# Fitting a helical minibinder to a bacterial cupin

The surface covered by this binder ran along a loop near the start of the target chain, continued onto the adjoining strand and reached across to the C-terminal tail. It offered a mix of hydrophobic side chains, charged groups and accessible backbone. The target was a bacterial cupin type-2 domain-containing protein, and the binder was a helical miniprotein of 88 residues.

Target sequence: MKKCVDYFKEAEFLEEALNKVTHIKTEELGSDVYYFKSGQVLDFHRHKSDQIFFVLKGEGTFYLEDQDGNTEQYDVRPGFSMLAPKTVWHKLVNTGSDELIAVQVTYLPTDLEQKK

Starting binder: MTAIDDFVERARRAFEAGEEIELTSALENVVFQFPDQTLPVGRLLRELAAQPGPNRRLARAIVRQFRRQLADAPEETRELLADAERRL

Computed backbone of the complex, before any changes:
């Protein structure tokens, strides 16, 4: 089980898709890092657990949509933390010109659902 | 090499190393980002299920997981996963 990771040294960006990597996971806590080239999208999805995102590098736009269709949008940069509350649709886009790195932490199980 | 090919190759290496977290993560990139192009996942998992070796418990776990995650996948992908499960 990895207990320490350097997300900058481990960074890998792909031309045709964002790269999601799970380095640290226990039975109760999960953490994913997302590596986005400019314009890449982590499209709308939701979980049964709360998730907190942290922006480590770059600039992005974080979107929320609740079950009543109410929306929120936040421009984010390094030092920002973003809450994806359980059951709320969320999306993160690299809207900057450079690479975006964001890490997400959550409690398990997440029971992921993609928005269709 | 396509992104899907890259994720599949990453998953293969993770399986050979017995690394369940890395295997799952690699395949989830395909399922999440390319839900209509999951045939390569099905092909990989059938191949891994057919291999003798030390990682058969891992193969069983990952096939069961992705059979649930790919329940709405194209028929050919679902047939490959069913075949993989029968081999385990």
């Amino acid at each position: 089980m990895k207990k320490c990771v350097d997300y900058f040294k481990e960074a890998e960006f792909l031309e045709e898709a964002l790269n999601k990597v799970t380095h640290i996971k226990t039975e109760e806590l999960g953490s994913d890092v997302y590596y986005f080239k400019s314009g890449q999208v982590l499209d709308f999805h939701r979980h049964k657990s709360d998730q907190i995102f942290f922006v480590l590098k770059g600039e992005g736009t974080f979107y929320l949509e609740d079950q009543d269709g109410n929306t929120e949008q936040y421009d984010v940069r390094p030092g920002f933390s973003m809450l994806a509350p359980k059951t709320v649709w969320h999306k993160l886009v690299n809207t900057g010109s450079d690479e975006l790195i964001a890490v997400q932490v959550t409690y398990l199980p997440t029971d992921l659902e993609q928005k269709k | 090499m396509t992104a899907i090919d890259d994720f599949v190759e990453r998953a293969r290496r993770a399986f050979e190393a017995g690394e369940e977290i890395e295997l799952t993560s690699a395949l989830e990139n395909v399922v999440f980002q390319f839900p209509d192009q999951t045939l390569p996942v099905g092909r990989l998992l059938r191949e891994l299920a057919a291999q003798p070796g030390p990682n058969r418990r891992l193969a069983r776990a990952i096939v069961r997981q992705f059979r649930r995650q790919l329940a709405d996948a194209p028929e050919e992908t679902r047939e490959l996963l069913a075949d993989a499960e029968r081999r385990l």

Every structure described here, and every gain, loss or tie, was computed rather than measured.

In the starting model, the binder's first helix lay against the target loop, with A3 on target E16, F7 on target L14 and A17, and R10 hydrogen bonded to target N19. The second helix followed the strand, where binder S25, N29 and Q33 formed hydrogen bonds to the target backbone between L18 and T22. A script made each variant from the best design so far, called the template, and each was compared with that template.

## The helices along the target's loop and strand

The first variant, I21->V/E28->H/N29->F, scored far below the starting design. Originally, binder I21 rested on target T22, binder E28 formed a salt bridge with target K20, and binder N29 both lay against K20 and hydrogen bonded to its backbone. Valine shortened the first side chain, histidine removed the negative charge, and phenylalanine had no polar group to replace the amide. The variant could not be placed on the target with confidence, and the damage could not be assigned to any one substitution.

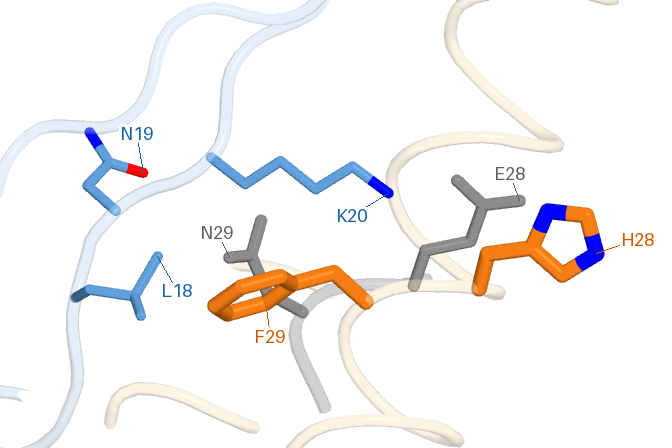
N29->F and E28->H near target L18, N19 and K20, with old side chains in gray, new ones in orange and target residues in blue. Each close-up shows one of several predicted models, with close polar atoms joined by dashes; some don't hold up in repeat predictions, and the text doesn't count them.

T2->L/E22->Q/N29->D also ranked much lower, with no reliable binding mode. Binder T2 had only grazed target E16, and binder E22 had no lasting contact, which made N29 the likeliest suspect. Aspartate has nearly the shape of asparagine but cannot donate a hydrogen bond, so it would be a poor partner for a backbone carbonyl.

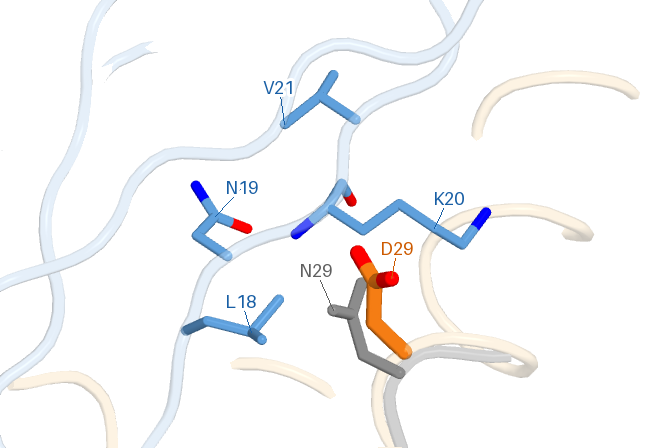
N29->D near target L18, N19, K20 and V21, with the variant superimposed on the template's pose.

On its own, F7->V was predicted to destabilize the complex severely. The phenyl ring had reached from the first helix to target L14 and A17, and with valine the model no longer settled on a convincing arrangement. Valine is hydrophobic too, but it was probably too short to cover that patch, and its branched shape is less suited to a helix.

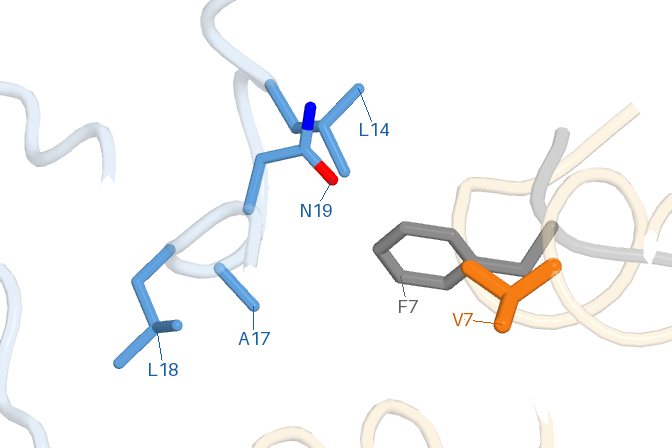
F7->V beside target L14, A17, L18 and N19.

P52->A left the ranking about where it was. Neither proline nor alanine made steady contact with the target from this binder loop, and the template was retained.

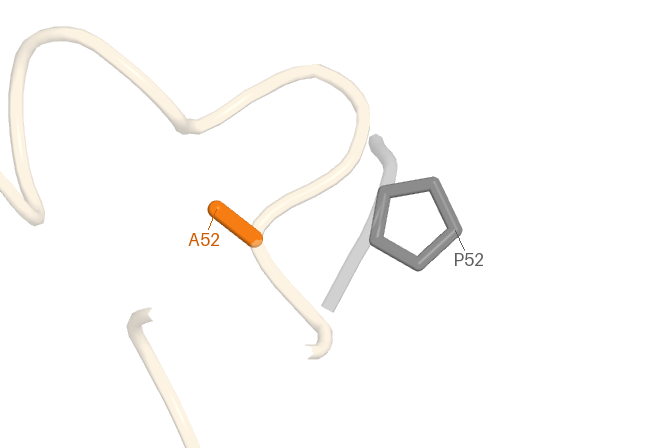
P52->A, with the earlier binder superimposed on the new pose and no target residue near enough to show.

A large drop in silico followed T2->H/D6->S/N29->Y. Binder T2 and D6 had merely brushed target E16 and L14, whereas N29 had sat directly against the strand. No dependable pose emerged. A tyrosine ring may have been too bulky for the space that the small amide occupied, though its effect was not separated from the other two.

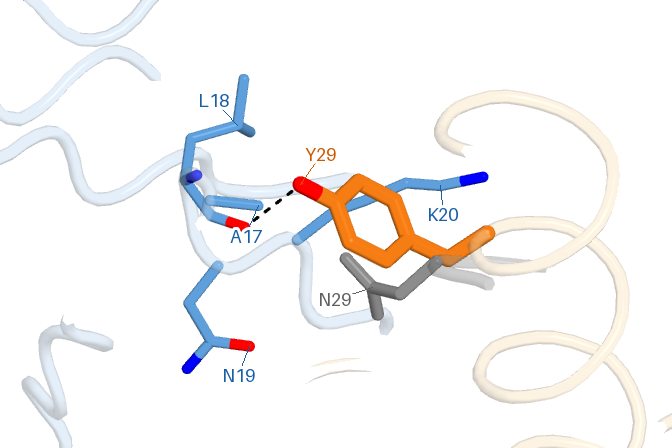
N29->Y beside target A17, L18, N19 and K20.

## The end of the second helix and its surroundings

V31->A/F32->L/D72->N scored above the starting design and became the template. Binder F32 had lain against target Q114 and made a backbone hydrogen bond to it. Leucine kept that bond and nestled among target K20, L42, H45 and L112. Next door, binder V31 had scarcely reached Q114, while A31 hydrogen bonded to it through its own backbone. In a distant loop, N72 gave up the salt bridge that D72 had made with target K116.

A plausible reading was that smaller side chains let the end of the helix sit more snugly, with leucine fitting a largely hydrophobic recess better than a flat ring did. All three substitutions were carried forward together, so none could claim the gain alone.

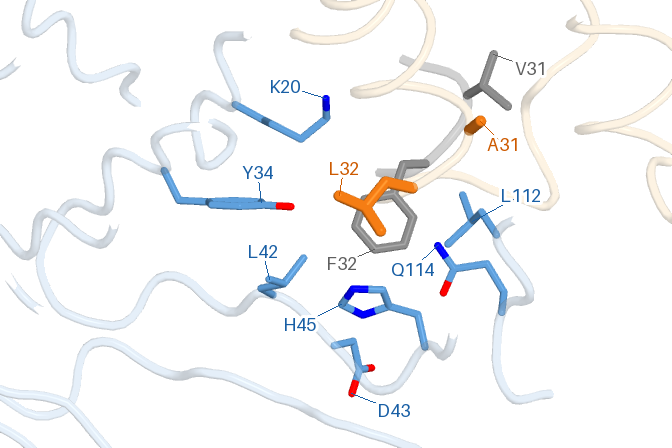
F32->L and V31->A among target K20, Y34, L42, D43, H45, L112 and Q114.

Q69->N ranked level with the new template and was not kept. Glutamine on the binder's fourth helix had no persistent partner, and asparagine only skimmed target L112, apparently too lightly to matter.

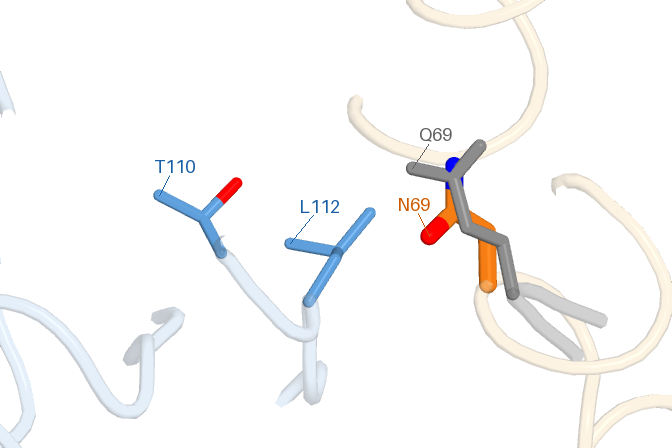
Q69->N near target T110 and L112.

The single substitution Q33->M underperformed by a wide margin in silico. Binder Q33 had done two jobs at target L18, lying against the residue and hydrogen bonding to its backbone. Methionine still made nonpolar contact, with both A17 and L18, but could not supply the bond. The first helix also lost the contacts from A3 to target E16 and from R10 to target N19. The amide seemed to help position the binder in a way that a greasy side chain of similar length could not.

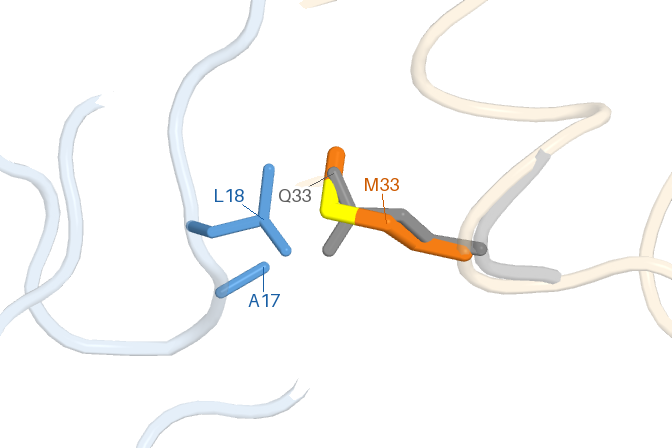
Q33->M against target A17 and L18.

M1->Y/Q33->K/F34->W likewise scored far below the template, and its placement on the target was uncertain. Binder M1 had been marginal, just reaching target E16. Lysine replaced the amide that bonded to target L18 with a longer, charged group, while tryptophan enlarged the ring that had rested on target A17. Either could have spoiled the fit along the loop.

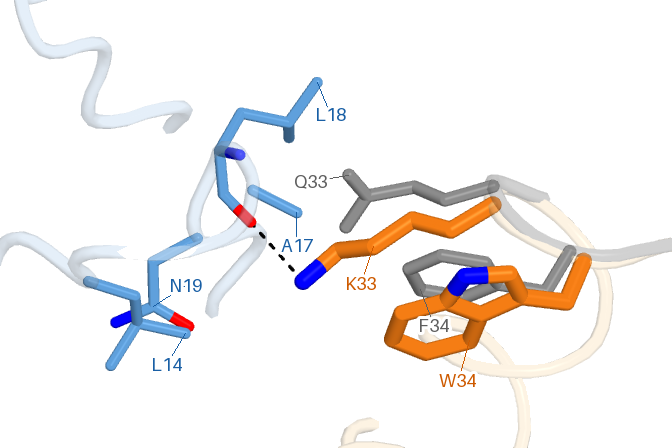
Q33->K and F34->W near target L14, A17, L18 and N19.

## Along the length of the second helix

I21->H/S25->N/F34->V was predicted to destabilize the complex strongly. Binder I21 had touched target T22 and K25; histidine stayed on T22 and added a hydrogen bond to its backbone. Binder N25 preserved the serine's bonds to the backbone of target K20 and T22, but leaned on V21 instead of T22. Binder V34 lay against target D43, leaving the A17 contact that phenylalanine had made.

Elsewhere, binder R10 lost its bond to target N19, L32 its contact with target H45, and Q33 its packing on target L18. The extra hydrogen bond evidently did not make up for what looked like a looser fit overall.

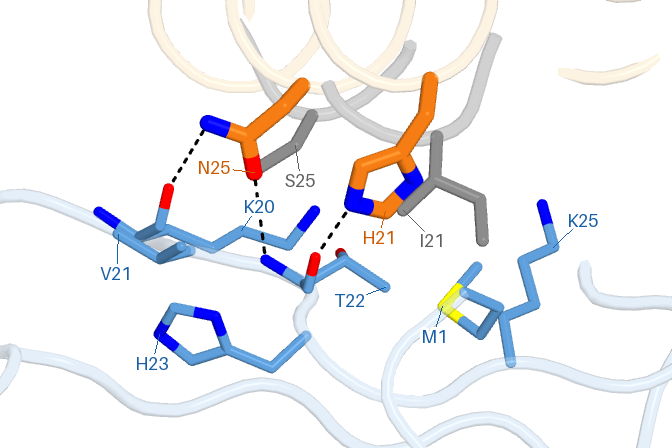
S25->N and I21->H near target K20, V21, T22, H23 and K25.

R10->H/N29->Q/P35->T ranked much lower as well, and the binder shifted on the target. H10 made no steady contact where arginine had bonded to target N19. Q29 retained the asparagine's interactions with target K20 and added packing and a hydrogen bond at N19. T35 touched target K116, whereas proline had rested on Q114, and binder Q69 came to lie on target L112. Keeping an amide at position 29 was therefore not enough in this combination. Its extra length or either accompanying substitution might have moved the binder.

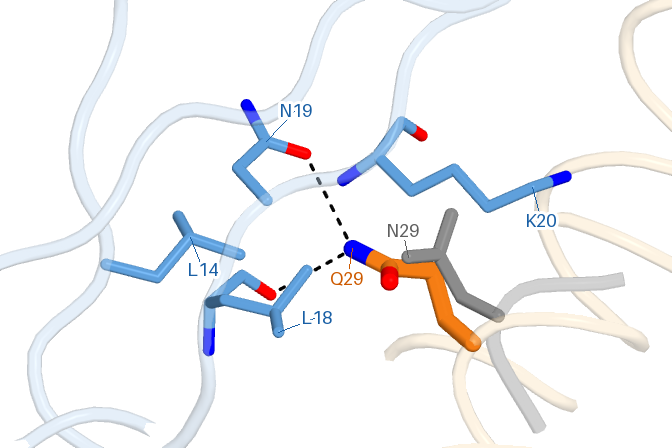
N29->Q beside target L14, L18, N19 and K20.

E22->D outperformed the template in silico and replaced it. Neither acid had a steady target contact from this spot on the binder's second helix, and the only change seen at the interface was the loss of the bond between binder R10 and target N19. The contacts did not explain the improvement.

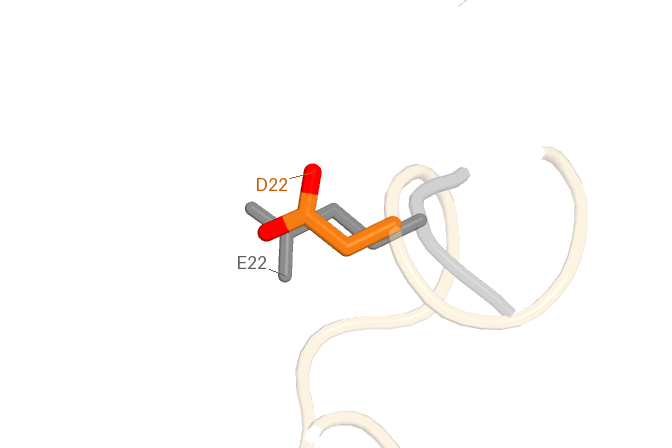
E22->D on the binder, with no target residue close enough to draw.

With D22 now in place, E28->H scored below the template. Binder E28 had formed a salt bridge with target K20, although it also lay near the like charge of target D32. Histidine hardly reached K20, and binder L32 lost its contact with that lysine too, while the bond from binder R10 to target N19 returned. The attraction to K20 appeared to be worth more than relief from the neighboring acid.

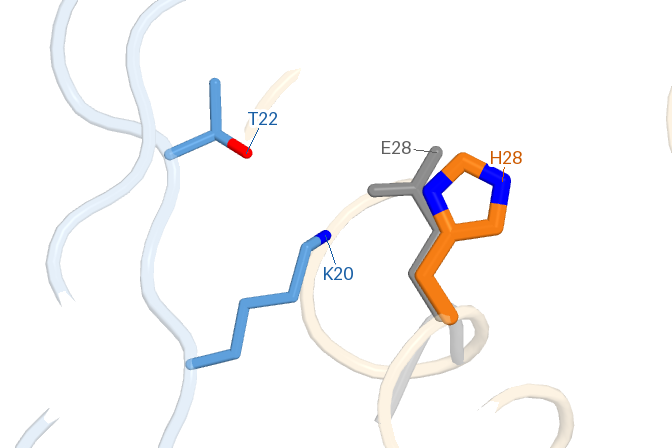
E28->H near target K20 and T22.

## The rim of the interface and the outer helices

R68->Y made no appreciable difference to the ranking and was not adopted. Arginine on the binder's fourth helix had no regular partner, while tyrosine lay against target D111 and hydrogen bonded to it. A polar contact at the rim competes with water, which may be why it brought no predicted benefit.

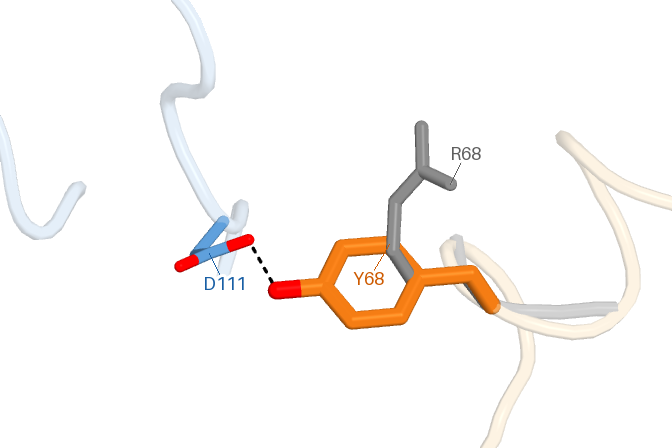
R68->Y beside target D111.

P35->Q fell far below the template in silico. Binder P35, in the loop just after the second helix, had rested on target Q114, and the glutamine variant produced no trustworthy pose. Proline both restricts the backbone and presents a compact nonpolar surface, and losing either could have unsettled this turn. That inference also fitted the earlier threonine variant, in which position 35 left Q114.

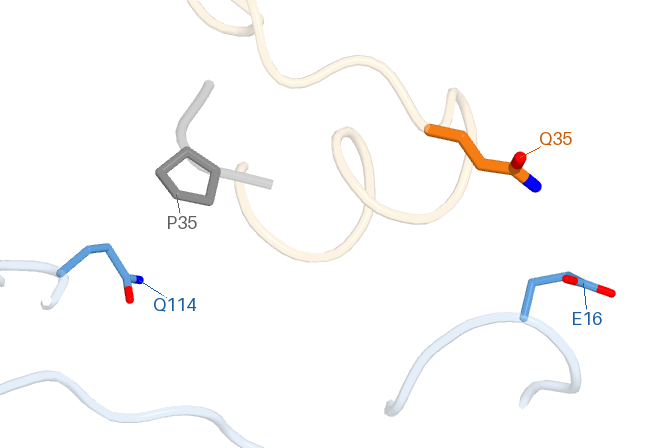
P35->Q near target E16 and Q114, with the variant overlaid on the template's pose.

L58->V scored on a par with the template, which stayed unchanged. This position on the binder's fourth helix had no steady contact with the target before or after the side chain was shortened.

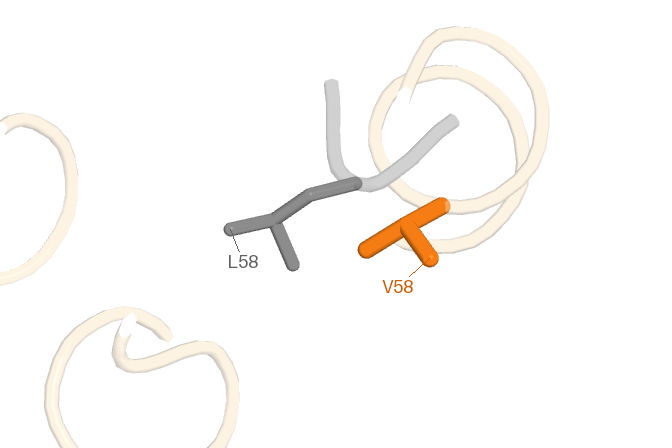
L58->V, with the earlier binder overlaid on the new pose and no target residue in range.

E79->A was similarly neutral in silico and was set aside. It removed a charge from the binder's fifth helix, where neither glutamate nor alanine engaged the target.

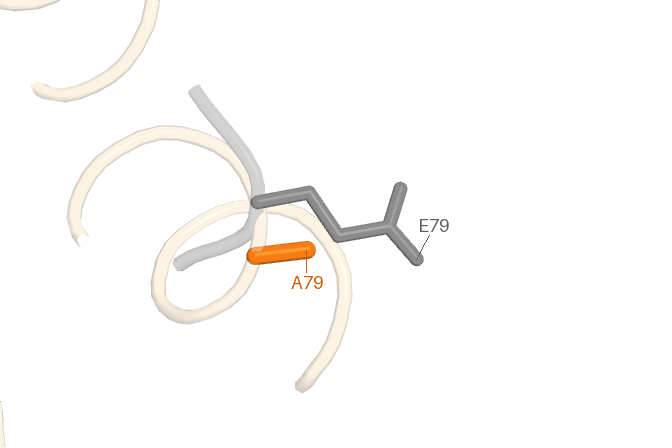
E79->A, with no target residue near enough to appear.

## The first helix and the contact with target K20

D6->V ranked about even with the template and was not carried forward. Aspartate had barely met target L14, and valine packed against it, as would suit two hydrophobic side chains. Binder R10 also regained its bond to target N19, but binder F7 lost contact with target A17. The gains and the loss may have cancelled.

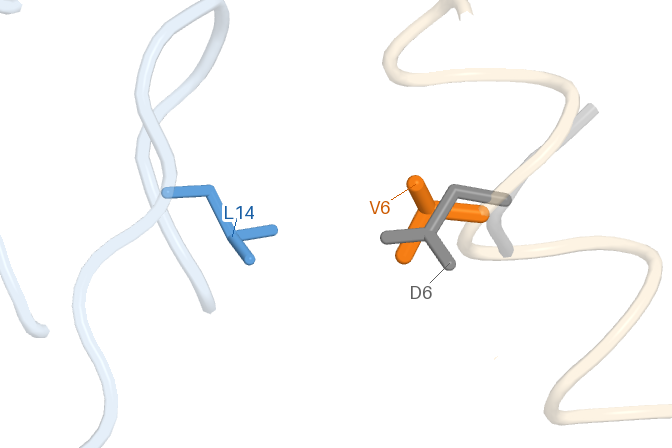
D6->V against target L14.

E28->H/R46->L/R57->E underperformed the template in silico. Binder positions 46 and 57, on the third and fourth helices, had no steady target contacts with either set of side chains. Here H28 did lie against target K20 and hydrogen bond to it, in place of the salt bridge. Together with the result for E28->H alone, this suggested that a mostly neutral histidine was a poorer partner for the lysine than glutamate, even when it made contact.

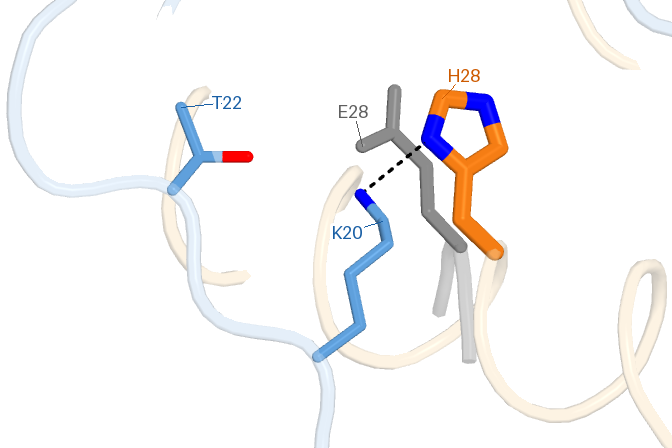
E28->H beside target K20 and T22.

## What this surface asked of a binder

The best design was the starting binder with E22->D/V31->A/F32->L/D72->N. It ranked higher than the start, and its interface was predicted with confidence.

Final binder: MTAIDDFVERARRAFEAGEEIDLTSALENVALQFPDQTLPVGRLLRELAAQPGPNRRLARAIVRQFRRQLANAPEETRELLADAERRL

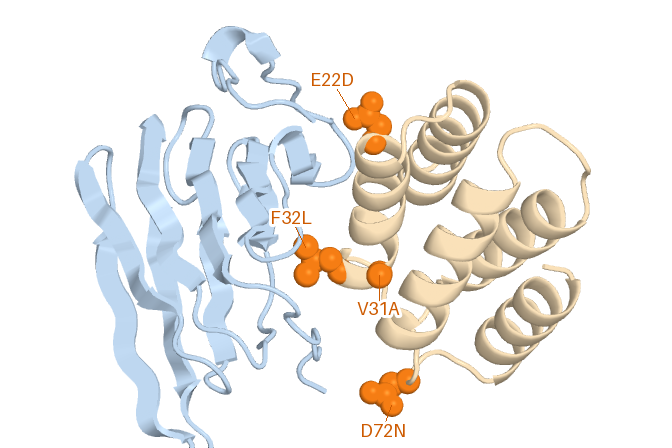
The final complex, with the target in pale blue, the binder in pale orange and the side chains that differ from the start as orange spheres.

The predictions favored a second helix that met the target's backbone with neutral polar side chains: S25 at target K20 and T22, N29 at K20, and Q33 at L18. The evidence was most direct for Q33, which methionine could not replace. Every variant that altered N29 or S25 ranked far lower, but each carried other substitutions too. Binder E28 supplied the preferred negative charge opposite target K20.

Around this polar center, the models favored well-fitted nonpolar groups. These were the large ring of F7 on target L14 and A17, P35 on target Q114, and L32 among target K20, L42, H45 and L112, introduced together with the small A31 and with N72. Binder I21 on target T22 and F34 on target A17 were also retained, though neither was tested alone. Aspartate ranked above glutamate at binder position 22 for no visible reason.

The predictions argued against shrinking F7, removing the amides along the strand, neutralizing E28 or replacing P35. New rim contacts from binder positions 6, 68 and 69 brought no predicted gain. Binder R10 could also give up target N19, and in the final model it formed a salt bridge with target E12. What the calculations favored most consistently was keeping the backbone hydrogen bonds and the close packing around them intact.